Fitting an antibody to a charged site on a SAP domain protein

How can a binder grip a surface that mixes positive and negative charges with nonpolar patches and exposed backbone? Each polar group it covers gives up water and needs a suitable partner in return. That is the problem on this SAP domain-containing protein from Pseudomonadota, where the site spans helices and a connecting loop.

Target sequence: MIYQTTCGIIFKGDRVKKGVQLDLTKEEAAHLGTDVVPFATVEAKEEVKVEPKEVSEMTHAELKAYAEELGLSKAGSKADLEERIKLSLEAKEEVKS

Starting antibody Fv: VH: EVQLVESGGGVVQPGRSLRLSCAASEFTFRLYFMHWVRQAPGKGLEWVALITPREGTTYYADSVKGRFTISRDNSKNTLYLQMNSLRAEDTAVYYCAREDWGLFSGIYGMDVWGQGTTVTVSS VL: EIVMTQSPAFMSATPGDKVNISCKASQDVDNLVNWYQQKPGEAAIFIIQEASTLVPGISPRFSGSGYGTDFTLTINNIESEDAAYYFCLQSEDNPYTFGGGTKVEIK

Folding the sequences together gives this model.
């Protein structure tokens, strides 16, 4: 599973900077604790405060607003935004398991 | 280091085809938006195409629609640009770039570029 | 396509100067304008995202502003290493489009 470092760490003898992606086992991630977060980790304030409608029903402007709430890029067409949102939500579900 | 390395450039006659490759390393390639950007000699940057993560939806600049095809092979961490019906106007250095989109960090844009590969279309 | 018009196309500056580069969009692009620096013979470097946010690792001498259609890149206390082409890019919708570029030379 892919994790991202939240700070500089030493991993397997090498210095790894903040923001680096690592493919870790659950055991490796657990050992590193809060020094790594799952691929789709969002900030503590990313709680969605508006009852979401189906992403497929959103306008371009609504998709940009939702992406911003999730901490994602607002760039691109509706399809680009839908894909980012989908990937972000799938990664959150993976973390829960 | 995160790296992108383009290859496949060369000199070709108008109307011919050429396929560019971009090898990616040190990041999870399948989860990034990938782009081709070109620069004609002495000119500015021109966005050419993008492909979205995973199976990939594609978008093209009007100047290349119907002639160029962007694709990706996620098992080989490789991006491609198939260029058909080449014209003199397609002469450029072609860069591949990855687009970070906030899933990994607070970076929103084409943050890593390759060194480019040169395509020359001339008679 | 959304047209991005940069001005000036060329400028010459003296070390220590503050310079501004303008980028105007043909339609509202919110804050979805990124800025890139390109030195001759090299790939572009990402410097400003979403109109005003400095990319990590980029000198704080660079700053950006704007929303909607009018955007500005500012280089404070310009140095000889800042001689380059500068490009804005809108990413509000496909196709993405670059501005025509601004060549900055240092005397």
């Amino acid at each position: 599973m892919i994790y991202q470092t939240t700070c500089g760490i030493i991993f397997k003898g090498d210095r790894v900077k903040k923001g680096v992606q690592l493919d870790l086992t659950k055991e490796e991630a657990a050992h590193l604790g809060t020094d790594v977060v799952p691929f789709a980790t969002v900030e503590a304030k990313e709680e969605v405060k508006v009852e979401p409608k189906e992403v497929s029903e959103m306008t371009h402007a609504e998709l940009k607003a939702y992406a911003e709430e999730l901490g994602l890029s607002k760039a691109g067409s509706k399809a680009d935004l839908e894909e980012r949102i989908k990937l972000s939500l799938e990664a959150k579900e993976e973390v829960k398991s | 280091e995160v790296q992108l390395v383009e290859s496949g450039g060369g000199v070709v006659q108008p109307g011919r085809s050429l396929r560019l490759s971009c090898a990616a390393s040190e990041f999870t390639f399948r989860l990034y938006f990938m782009h081709w950007v070109r620069q004609a000699p002495g000119k500015g940057l021109e966005w050419v195409a993008l492909i979205t993560p995973r199976e990939g939806t594609t978008y093209y600049a009007d100047s290349v629609k119907g002639r160029f095809t962007i694709s990706r092979d996620n098992s080989k961490n490789t991006l491609y640009l198939q260029m058909n019906s080449l014209r003199a106007e397609d002469t450029a250095v072609y860069y591949c770039a990855r687009e970070d989109w906030g899933l990994f960090s607070g970076i929103y844009g084409m943050d890593v570029w390759g060194q480019g590969t040169t395509v020359t279309v001339s008679s | 396509e959304i047209v991005m018009t940069q001005s000036p196309a060329f400028m010459s500056a003296t070390p220590g100067d503050k310079v501004n580069i303008s980028c105007k969009a043909s339609q509202d692009v919110d804050n979805l304008v990124n800025w890139y620096q390109q030195k001759p013979g090299e790939a572009a470097i990402f410097i400003i995202q979403e109109a005003s946010t400095l990319v990590p690792g980029i000198s704080p001498r660079f700053s950006g502003s704007g929303y909607g259609t009018d955007f500005t890149l500012t280089i404070n206390n310009i140095e000889s290493e800042d001689a380059a082409y500068y490009f804005c890019l809108q990413s509000e919708d496909n196709p993405y489009t670059f501005g025509g570029g601004t060549k900055v030379e240092i005397k």

None of these binders has been made or tested, and all structures and outcomes are computed. Binder residues are marked HC (heavy chain) or LC (light chain), and unmarked residues are the target's. Numbering runs sequentially along each chain. Each round edits the baseline, the best design so far.

Round 1. HC Leu50 grazes Asp80, and LC Asp30 forms a salt bridge with Lys64. Briefly, what does HC Leu50Ser/LC Asp30Glu do to binding?

Prediction: It improves binding and becomes the baseline. HC Ser50 makes no lasting contact, while LC Glu30 pairs with both Lys64 and Lys74. Glutamate's extra reach plausibly helps, though either edit could be responsible.

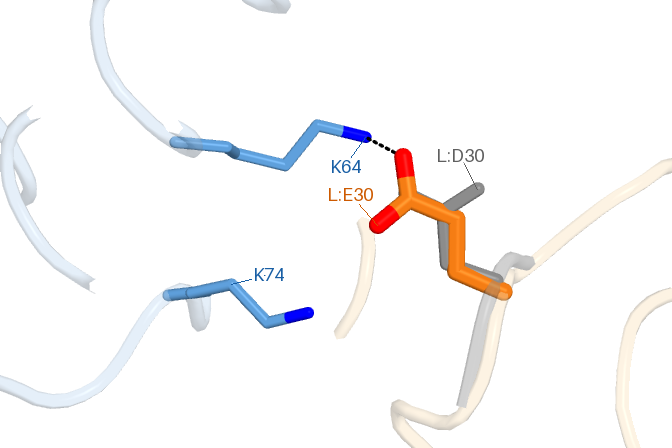
LC Asp30Glu near Lys64 and Lys74, with the old side chain gray, the new one orange and target residues blue. Here and below, any dashes link polar atoms that lie close in one sampled model; the description keeps to bonds found in a majority of the models.

Round 2. LC Leu32 rests against Lys74, and LC Tyr96 against Gly76. In your view, is LC Leu32Asn/LC Tyr96Arg a gain or a loss?

Prediction: Seemingly a large loss, so the baseline stays. No reliable bound arrangement emerges. Both edits put very polar groups where side chains lay against the target's loop, and either might disturb the fit.

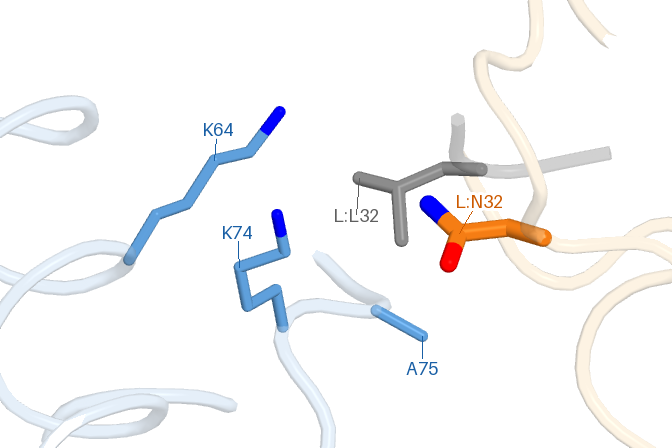
LC Leu32Asn near Lys64, Lys74 and Ala75.

Round 3. LC Leu32Asp alone replaces the leucine touching Lys74. Would you keep it or drop it?

Prediction: Drop it; binding suffers badly, and the binder has no dependable placement. An acid beside lysine looks attractive, but lysine also has a hydrocarbon stem, which leucine may be well shaped to cover.

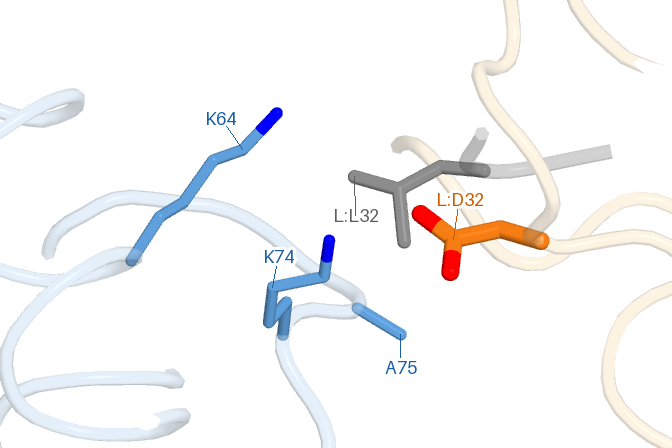
LC Leu32Asp near Lys64, Lys74 and Ala75.

Round 4. LC Tyr96Leu alone replaces the ring lying on Gly76. Does this variant bind more tightly than the baseline?

Prediction: No; binding is far weaker, with no trustworthy complex, and the edit is discarded. Glycine leaves the backbone exposed, and a flat ring probably covers it better than a branched side chain.

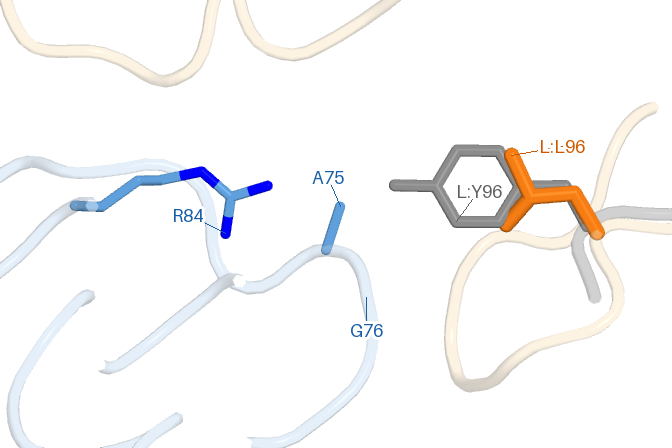
LC Tyr96Leu, laid onto the earlier pose, near Ala75, Gly76 and Arg84.

Round 5. HC Tyr108 lies against Leu72 and Ser73 and hydrogen bonds to the Gly71 backbone. LC Ser91 shares a backbone hydrogen bond with Gly76. What does HC Tyr108Phe/LC Ser91Val do to binding?

Prediction: It improves binding, and both edits join the baseline. HC Phe108 gives up the Gly71 bond but keeps the ring contacts. LC Val91 retains its backbone bond and adds contact with Ala75. Better nonpolar packing may explain the gain, but neither edit is tried alone.

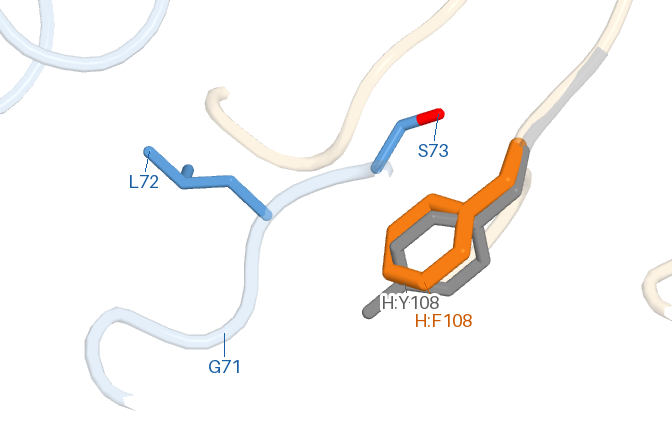
HC Tyr108Phe, with the old binder laid onto the new pose, near Gly71, Leu72 and Ser73.

Round 6. HC Trp101 nestles against Leu72, Arg84 and Leu87, its backbone bonded to that of Ser73. LC Leu32 covers Lys74. Is HC Trp101Tyr/LC Leu32Tyr a gain or a loss?

Prediction: Seemingly a heavy loss, and the pair is set aside. The binding geometry becomes uncertain. A smaller ring may underfill the tryptophan's place, or tyrosine may crowd the leucine's.

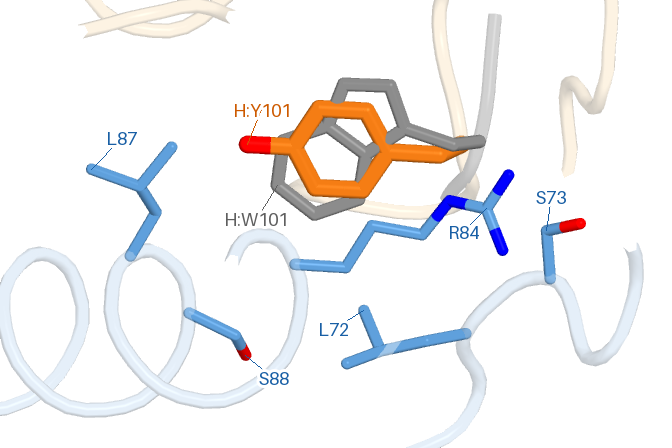
HC Trp101Tyr near Leu72, Ser73, Arg84, Leu87 and Ser88.

Round 7. HC Phe108 lies on Leu72 and Ser73, while LC Glu50 only brushes Lys74. Would you keep HC Phe108Asn/LC Glu50Gln?

Prediction: Drop it; binding suffers greatly. HC Asn108 hydrogen bonds to the Ser73 backbone but leaves Leu72, and LC Gln50 has no persistent contact. Uncovering Leu72 or removing a negative charge near Lys74 could outweigh the new bond.

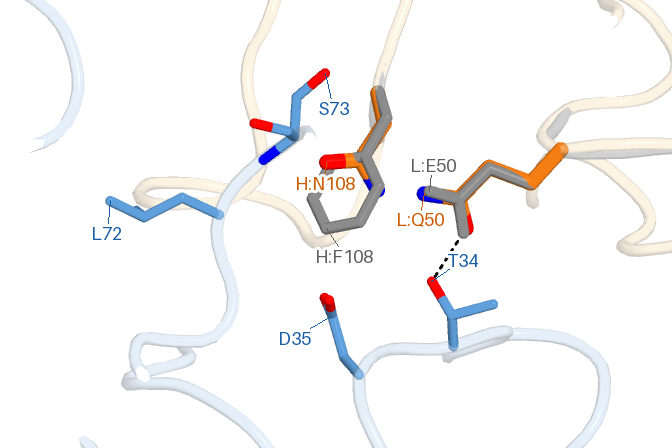
HC Phe108Asn/LC Glu50Gln, with the old binder laid onto the new pose, alongside Thr34, Asp35, Leu72 and Ser73.

Round 8. HC Tyr59 touches Ser77, and LC Glu92 forms a salt bridge with Lys64. Does HC Tyr59Trp/LC Glu92Arg bind more tightly than the baseline?

Prediction: No; it binds much more weakly and is not kept. HC Trp59 holds Ser77 and adds a hydrogen bond to Asp80, but LC Arg92 puts positive charge beside Lys64. Turning attraction into repulsion is the likelier culprit, though the edits are not separated.

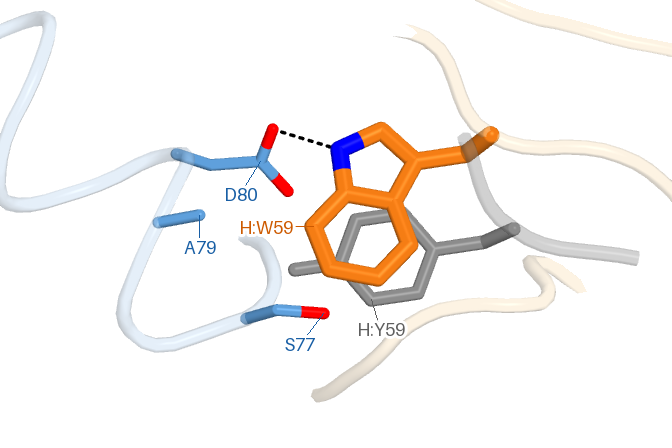
HC Tyr59Trp near Ser77, Ala79 and Asp80.

Round 9. HC Thr52 sits against Asp80, and LC Glu92 pairs with Lys64. How does HC Thr52Lys/LC Glu92His affect binding?

Prediction: It impairs binding severely, so the baseline holds. No convincing complex forms. Lysine could be too long for the threonine's space despite the nearby acid, and histidine cannot supply the negative charge that Lys64 had as a partner.

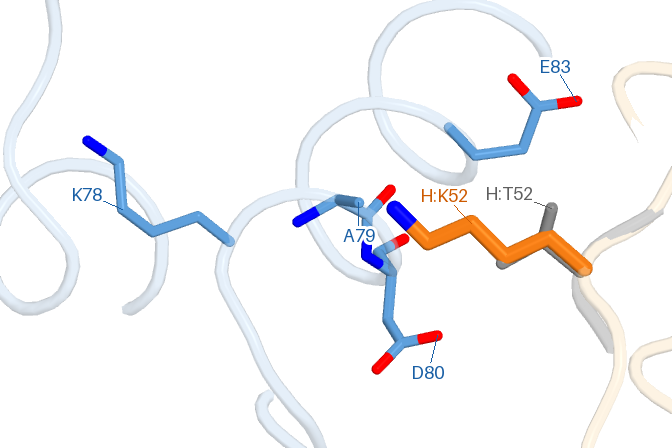
HC Thr52Lys, laid onto the earlier pose, near Lys78, Ala79, Asp80 and Glu83.

Round 10. HC Phe108 covers Leu72 and Ser73, and LC Leu32 meets Lys74. Would you call HC Phe108Leu/LC Leu32Thr a gain or a loss?

Prediction: Seemingly a large loss, and neither edit is retained. LC Thr32 still touches Lys74, but HC Leu108 reaches only Ser73, and LC Glu30 loses its bridge to Lys64. As with asparagine, Leu72 is left behind, suggesting that a ring's reach matters at HC position 108.

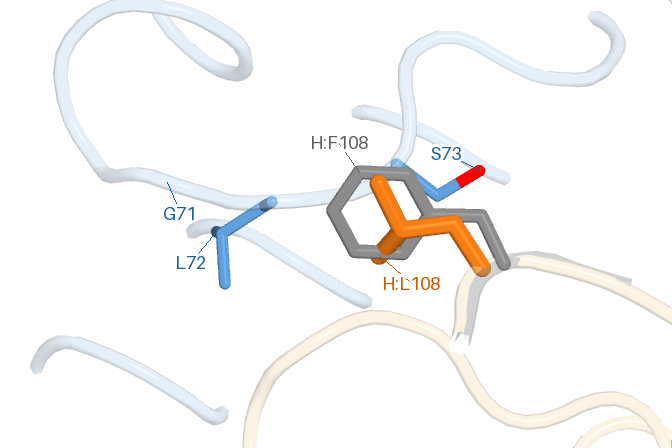
HC Phe108Leu near Gly71, Leu72 and Ser73.

Round 11. HC Phe33 presses against Asp80, Glu83 and Arg84. Would you keep or drop HC Phe33His?

Prediction: Keep it; binding improves, giving a new baseline. HC His33 still lies against Asp80 and Arg84 and now hydrogen bonds to both, while LC Tyr96 gains a bond to the Gly76 backbone. Histidine can donate and accept hydrogen bonds, which probably suits these opposite charges better than a nonpolar ring.

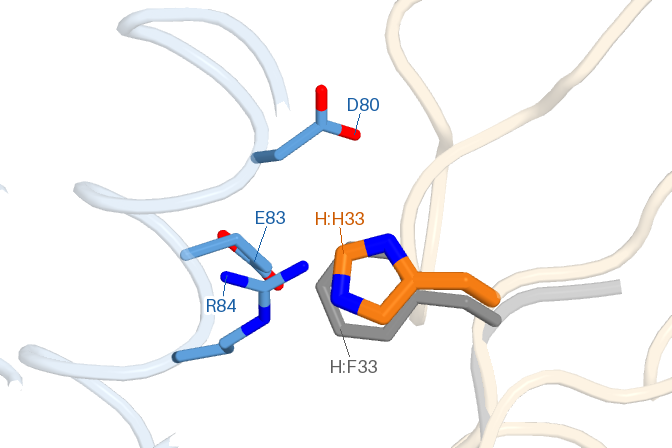
HC Phe33His near Asp80, Glu83 and Arg84.

Round 12. LC Leu32Trp replaces the leucine resting on Lys74. Does it bind more tightly than the baseline?

Prediction: No; binding is far weaker, with no credible docking, so leucine stays. Since smaller, more polar residues also fare poorly here, the position seems to need leucine's size and shape as well as its nonpolar character.

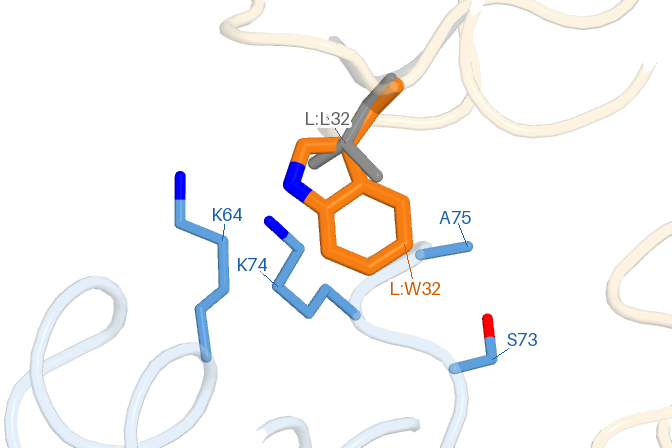
LC Leu32Trp, laid onto the earlier pose, near Lys64, Ser73, Lys74 and Ala75.

Round 13. HC Arg54 forms salt bridges with Glu83 and Glu90 and leans on Leu87. Briefly, what does HC Arg54Lys do to binding?

Prediction: It has essentially no effect, and the baseline keeps arginine. HC Lys54 holds Glu90 and Leu87 but loses the Glu83 bridge. A long, positive side chain appears sufficient in this setting.

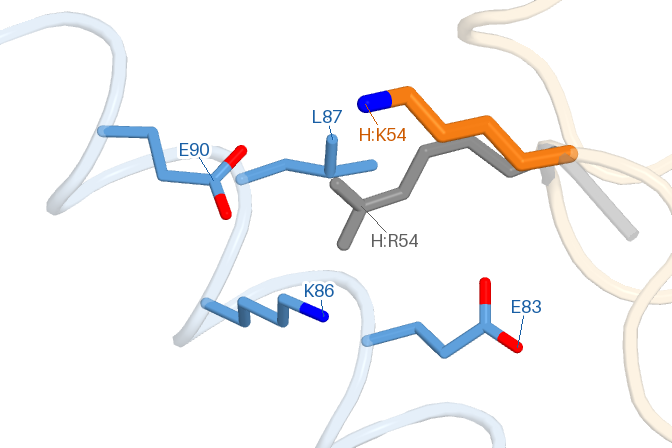
HC Arg54Lys near Glu83, Lys86, Leu87 and Glu90.

Round 14. HC Thr52 touches Asp80 and Glu83, while LC Glu30 bridges Lys64 and Lys74. Is HC Thr52Tyr/LC Glu30Gln a gain or a loss?

Prediction: Seemingly a major loss, leaving the baseline unchanged. HC Tyr52 hydrogen bonds to Ala79 and Asp80, but HC His33 loses its bonds to Asp80 and Arg84. Neutral LC Gln30 only skims the lysines. Both added bulk and lost charge may contribute.

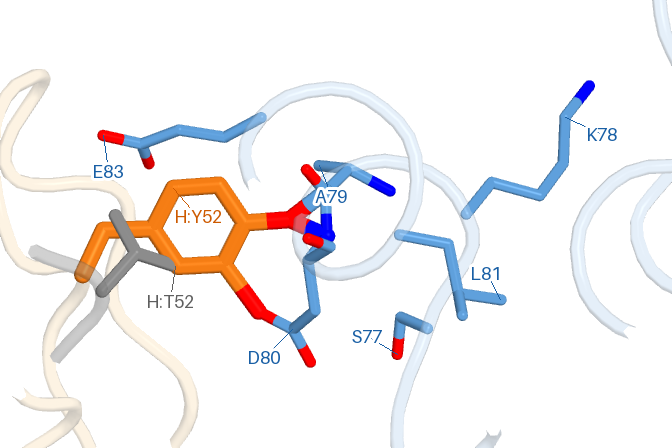
HC Thr52Tyr, with the old binder laid onto the new pose, near Ser77, Lys78, Ala79, Asp80, Leu81 and Glu83.

Round 15. HC Arg54 engages Glu83, Glu90 and Leu87, and LC Glu50 grazes Lys74. Would you keep HC Arg54Lys/LC Glu50Tyr?

Prediction: Drop it; binding suffers badly. LC Tyr50 hydrogen bonds to Ser73 and the Lys74 backbone, but LC Asn31 loses its bond to Lys74, and HC Lys54 forms no salt bridge. Because HC Arg54Lys alone changes little, suspicion falls on LC Glu50Tyr or the combination. As in round 7, an acid near Lys74 is gone.

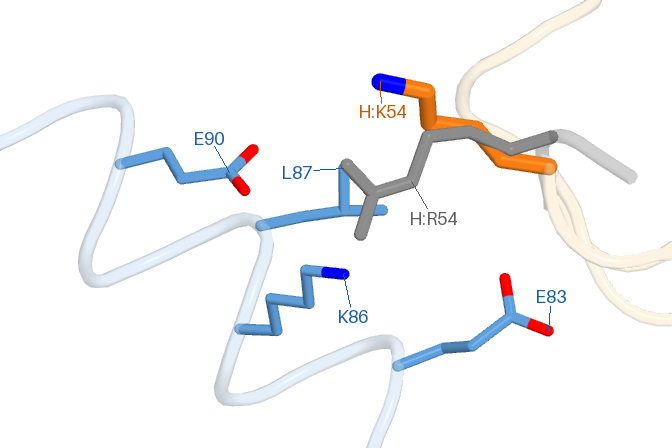
HC Arg54Lys near Glu83, Lys86, Leu87 and Glu90.

The best design overall comes from round 11 and carries HC Phe33His/HC Leu50Ser/HC Tyr108Phe/LC Asp30Glu/LC Ser91Val. It is predicted to bind far better than the start, through a confidently modelled interface.

Final sequence: VH: EVQLVESGGGVVQPGRSLRLSCAASEFTFRLYHMHWVRQAPGKGLEWVASITPREGTTYYADSVKGRFTISRDNSKNTLYLQMNSLRAEDTAVYYCAREDWGLFSGIFGMDVWGQGTTVTVSS VL: EIVMTQSPAFMSATPGDKVNISCKASQDVENLVNWYQQKPGEAAIFIIQEASTLVPGISPRFSGSGYGTDFTLTINNIESEDAAYYFCLQVEDNPYTFGGGTKVEIK

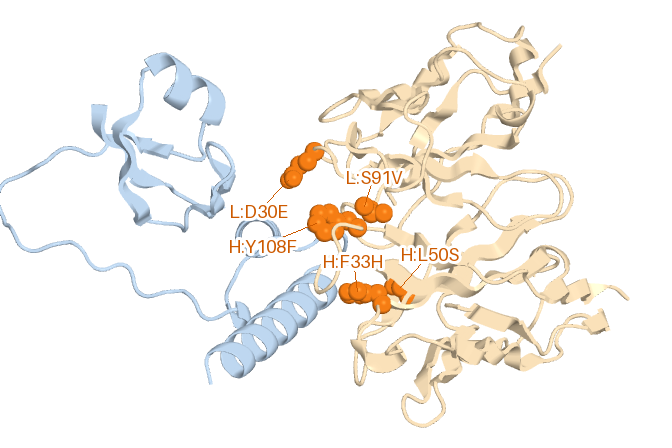
The final complex, with the target pale blue, the binder pale orange and side chains that differ from the start as orange spheres.

What does this target want? Along its loop, the predictions favor close-fitting, largely nonpolar side chains: LC Leu32 on Lys74, LC Val91 on Ala75, LC Tyr96 on Gly76, HC Phe108 on Leu72 and HC Trp101 spanning Leu72, Arg84 and Leu87. Around Lys64 and Lys74 they favor acids at LC positions 30, 50 and 92. Along the helix bearing Asp80, they favor the polar ring of HC His33, a compact HC Thr52, and arginine or lysine at HC position 54. Support is clearest for LC Leu32, LC Tyr96, HC His33 and HC position 54, where edits are tried singly. HC Glu99 with Arg84, and LC Asn94 with Ser77 and Asp80, also hold the modelled interface but are never varied.

The predictions argue against replacing LC Leu32, giving up the rings along the loop, removing negative charge near the lysines, or adding hydrogen bonds at the expense of existing packing and salt bridges.